Mutating a minibinder against 5-formyltetrahydrofolate cyclo-ligase

The starting design was a 90-residue minibinder that laid its first two helices, and the loop between them, against loops and strands of 5-formyltetrahydrofolate cyclo-ligase. All structures and outcomes here were computed, and none was measured.

Target sequence: MRDRKAIRSELRQRRRALSQDQQKQAAAGVLEQIKRRPEYQRSQKLAVYLANDGEISPENIVSHAWNEGKSCYLPVLDEHDKSKLHFQLYTPDTILLPNRFNIPEPVLDLSLCIPATDLDLVLMPLTGFDESGQRLGMGGGFYDRAFAFIKTVNKPVLIGLAHECQKVDSIPVEDWDVPMSGVITGEKAY

Starting binder: MSKFVEEFLKRYMGQRLTSKQELRVAEIGLGNFKKYRGEMSKEEMINYLKALRKYVKKAVKRFKGKPEAEELKRLYKEVDRVLKEVEAMQ

On helix 1, binder F4 rested against target E79 and H80, R11 formed a salt bridge with target E105 and hydrogen-bonded to its backbone, and Y12 covered target L97 and V107. From the binder's loop, Q15 and L17 also met target L97.

On helix 2, binder R24 touched target I95 and paired with D109, while I28 lay against target V107 and D109. Binder N32 hydrogen-bonded to the backbone of target L108 and L110, and K35 lay along target L110 and S111. Binder Y36 hydrogen-bonded to target D78 and the E79 backbone, with H80 and L110 alongside.

Design 1 combined the binder mutations M1→Q, I28→Y and Y36→R, and ranked far lower than the start, which served as the baseline. The binder could no longer be placed reliably. Crowding at position 28 or loss of the Y36 ring could have been responsible, whereas M1 had made no lasting contact.

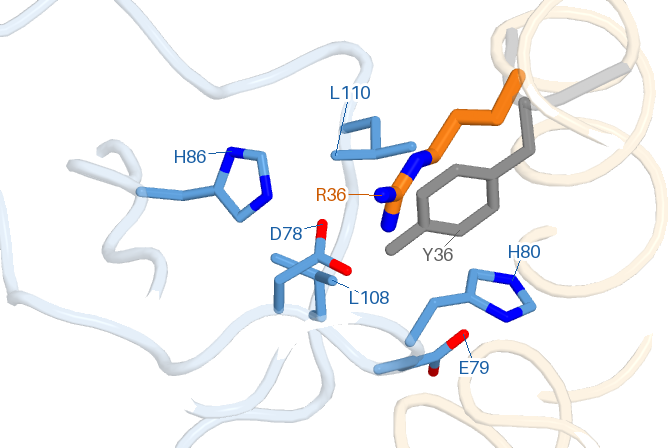
Y36→R overlaid on the baseline pose near target D78, E79 and H80, with the old side chain gray, the new one orange and target residues blue. In every panel, a dashed line is a polar contact in that particular model; the text counts only contacts that most of the models share.

Design 2 made R11→V alone, and predicted affinity was much lower. No dependable binding mode emerged. Valine is short and uncharged, so the likely cost was the arginine's salt bridge and hydrogen bond to target E105.

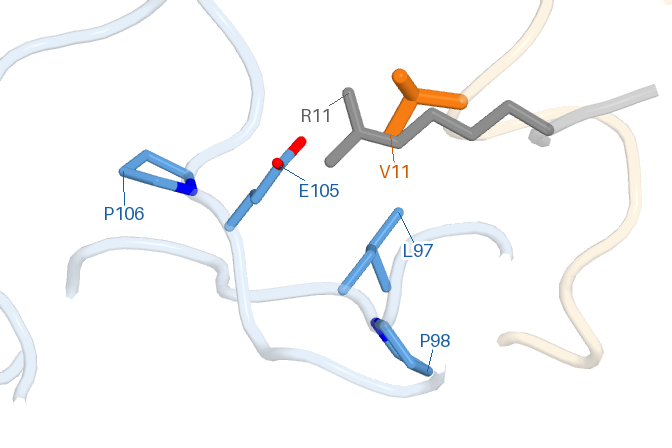
R11→V overlaid on the baseline pose, beside target E105 and P106.

Design 3, with F4→S, R11→F and Q15→M, ranked far lower, and its placement was uncertain. Phenylalanine cannot pair with target E105, and serine offers little surface to target E79 and H80, but the effects could not be separated.

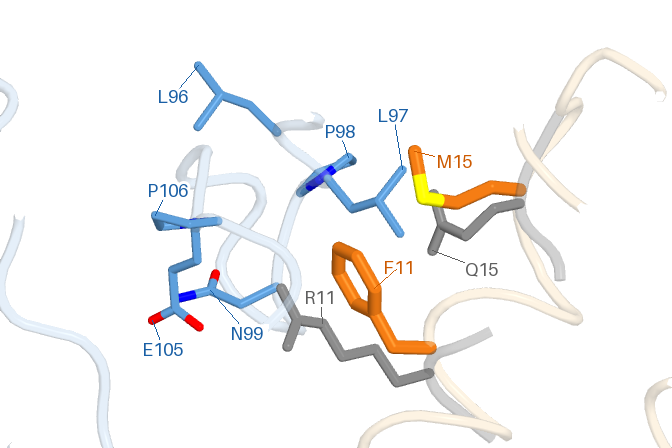
R11→F and Q15→M superimposed on the baseline near target L97, P98 and E105.

Design 4 introduced E7→K, G29→L and N32→Y. Predicted affinity fell steeply, and no convincing complex formed in the model. Of the replaced residues, only N32 had been well engaged with the target, making its loss the leading suspect.

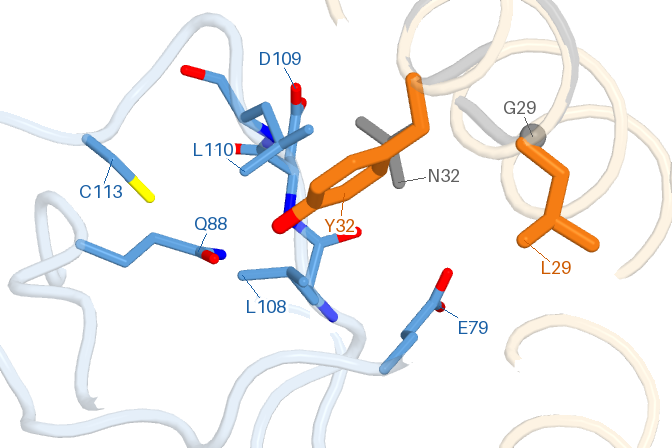
N32→Y and G29→L overlaid on the baseline pose by target L108, D109 and L110.

Design 5 carried N32→Y by itself and ranked far lower. This mutation alone was enough to leave the pose unresolved. Asparagine's compact amide suits the backbone of target L108 and L110, and a bulky tyrosine probably could not reproduce those hydrogen bonds.

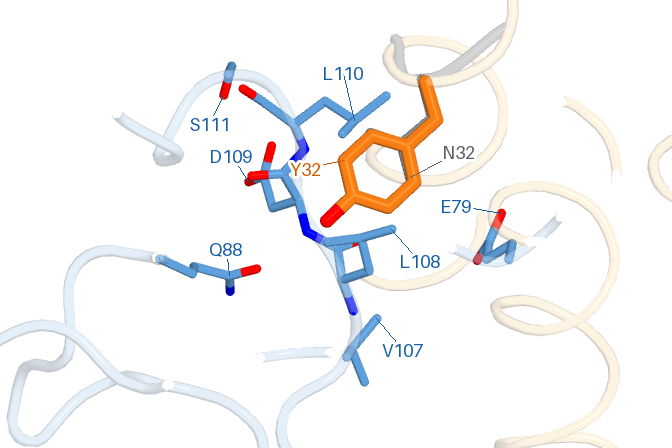
N32→Y superimposed on the baseline beside target V107 through S111.

Design 6 joined Q15→H, N32→Y and Y36→N, giving much lower predicted affinity and no trustworthy placement. Since N32→Y had done as much alone, this said little about the other mutations.

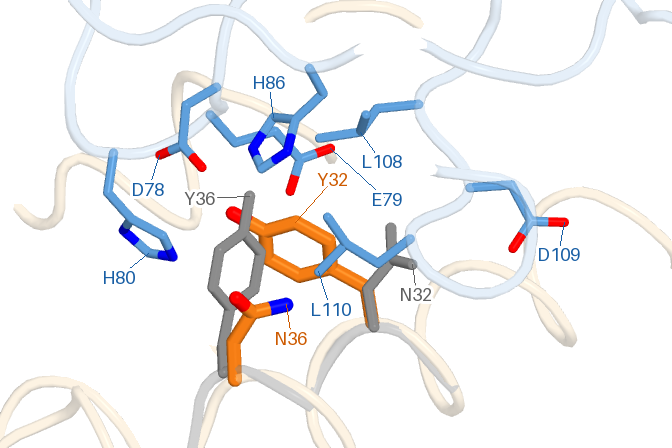
Y36→N and N32→Y overlaid on the baseline pose near target D78, H80 and L110.

In design 7, Y12→E sent the ranking far lower. The model found no settled arrangement. The tyrosine had covered hydrophobic target L97 and V107, where a charged glutamate would presumably be costly to bury.

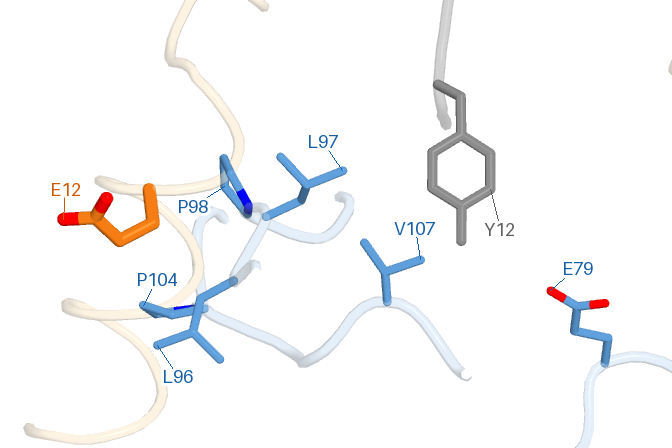
Y12→E superimposed on the baseline next to target L97 and V107.

Design 8 brought together K10→R, I28→G and Y36→S, and ranked far lower, without a reliable pose. K10 had no persistent target contact. Glycine and serine removed much of helix 2's contact surface, and glycine also tends to destabilize helices, so either may have contributed.

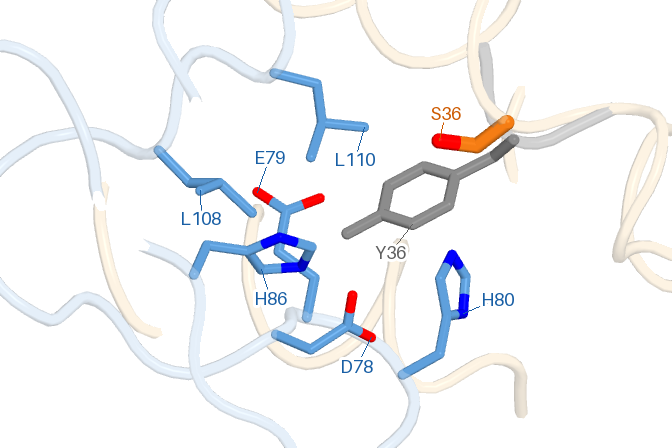
Y36→S overlaid on the baseline pose among target D78, E79, H80 and L110.

With F4→W, L17→S and Y36→H, design 9 had much lower predicted affinity. Its position on the target was doubtful. Every replaced residue had touched the target, so no single mutation could be blamed.

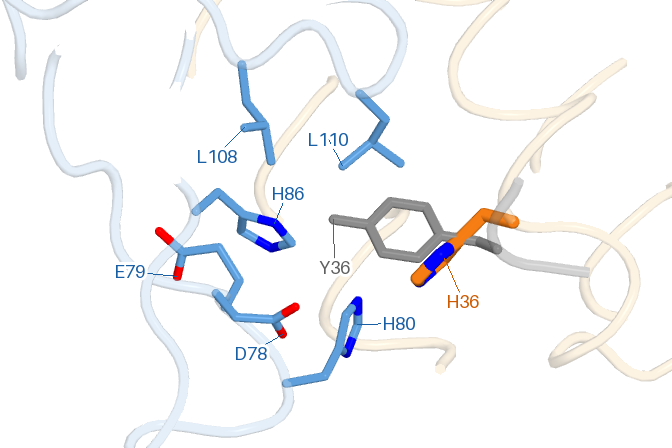
Y36→H with target D78, E79, H80 and L110.

Design 10 made L17→Y and ranked lower. The tyrosine kept the leucine's contact with target L97 and reached P98, hydrogen-bonding to its backbone. Binder E7 and Q21 gained contacts too, but R11 lost its hydrogen bond to the backbone of target E105. The larger ring may have shifted the fit unfavorably, although the contacts did not clearly explain the drop.

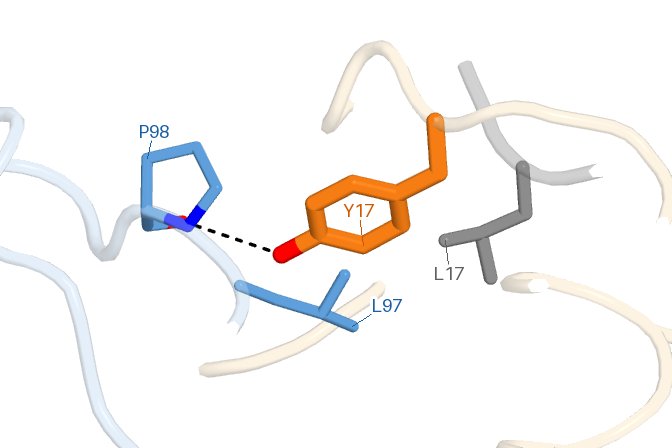
L17→Y beside target L97 and P98.

Design 11 made K35→Y and ranked higher. Like the lysine, the tyrosine lay against target L110 and S111, while binder Y36 lost its hydrogen bond to the backbone of target E79. A broad ring plausibly covered the target leucine better than a flexible, charged chain. This design became the baseline, carrying Y35 forward.

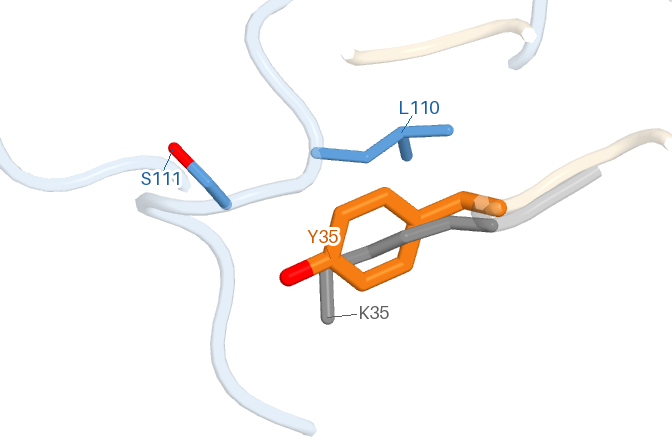
K35→Y beside target L110 and S111.

Design 12 added F4→L, E7→L and E22→Y, and predicted affinity was lower than the new baseline's. Binder position 4 moved from target H80 to L108 and L110, L7 met target E79 and H80, and position 22 stayed out of steady contact. Binder R11 and V25 gained contacts, but Y36 lost touch with target D78, hydrogen bond included. That loss may have outweighed the gains, and the mutations were not kept.

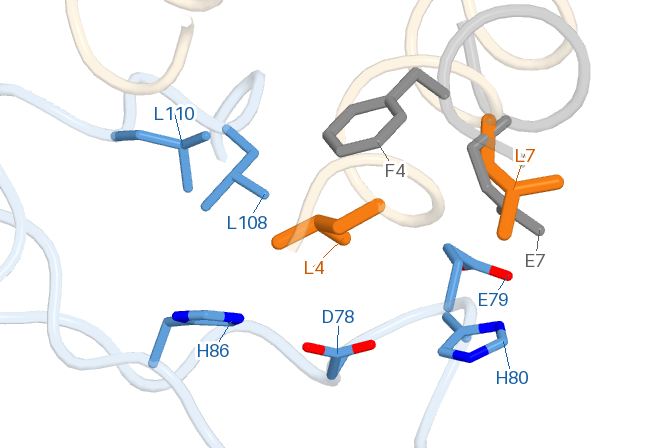
F4→L and E7→L near target E79, H80, L108 and L110, with the old binder overlaid on the new pose.

Design 13 added E7→L, R11→K and G29→M to the baseline, and predicted affinity was higher. Binder E7 had only grazed target E79 and K82, whereas L7 settled against E79. Binder K11 retained the salt bridge to target E105 and added one to E79, while M29, like the glycine, made no stable contact. Removing a negative charge near target E79 and bringing in a positive one probably helped, though no mutation was isolated. All three entered the baseline.

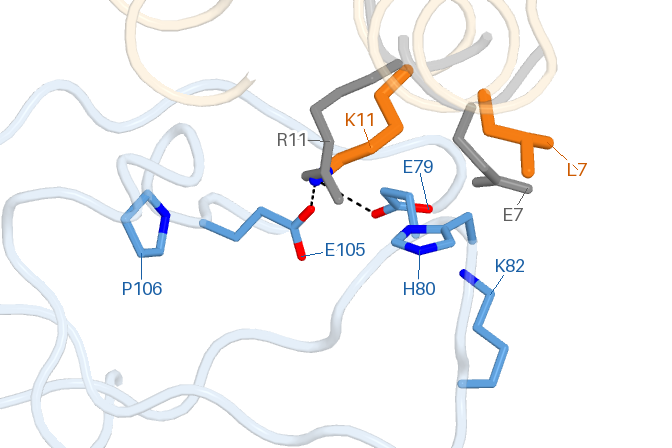
R11→K and E7→L with target E79, K82 and E105.

Design 14, F8→L, left the ranking essentially unchanged. The phenylalanine had touched target V107, and the leucine touched target E79 instead. Binder F4 also reached that glutamate, but K11 lost its salt bridge to it. The changes seemed to offset each other, and the baseline kept F8.

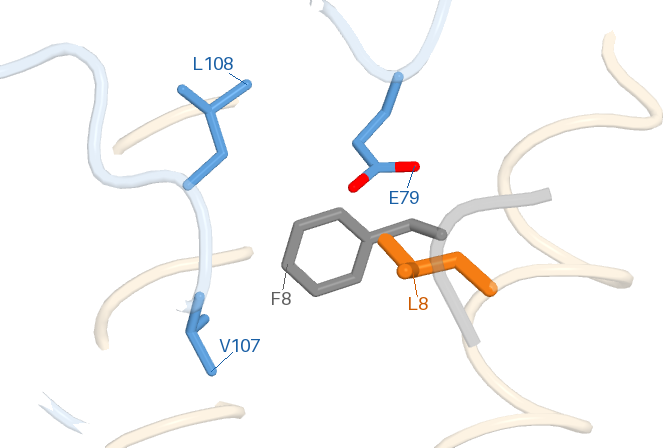
F8→L among target E79, V107 and L108.

Design 15, L7→Y, ranked lower. The leucine had leaned on target E79, but the tyrosine found no consistent partner. Although binder F4 gained contact with target E79, K11 lost its salt bridge there and F8 left target V107. The ring may have been too large for this spot, and L7 stayed.

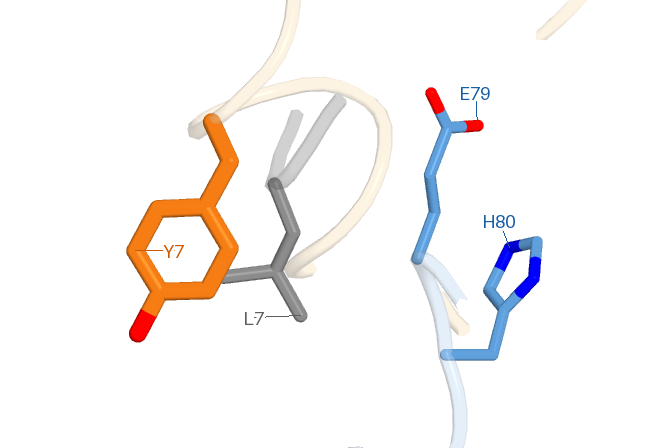
L7→Y beside target E79 and H80.

The best overall was design 13, which carried E7→L, R11→K, G29→M and K35→Y. It ranked far higher than the start, and its interface was predicted with confidence.

Final binder: MSKFVELFLKKYMGQRLTSKQELRVAEIMLGNFKYYRGEMSKEEMINYLKALRKYVKKAVKRFKGKPEAEELKRLYKEVDRVLKEVEAMQ

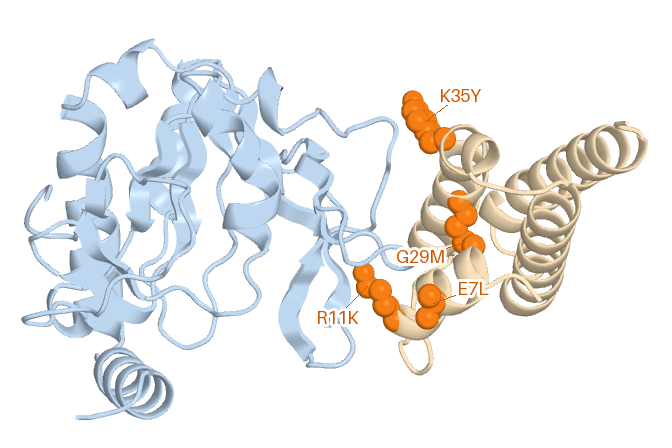
The final complex, with the target pale blue, the binder pale orange and side chains that differ from the start as orange spheres.

On helix 1, the predictions favored a positive side chain at binder position 11, within reach of target E105 and ideally E79, alongside leucine rather than tyrosine at 7. They favored tyrosine at 12 over the hydrophobic target L97 and V107, and leucine at loop position 17, while position 8 accepted phenylalanine or leucine. On helix 2, they favored a small amide at 32 for the target backbone and an aromatic ring at 35 against target L110. Binder I28 and Y36 also looked worth keeping, though they were only changed in combinations.

The clearest things to avoid, by these predictions, were trading the charge at 11 for a hydrophobic group, putting an acid at 12, and placing a bulky tyrosine at 32 or, less severely, at 7 or 17.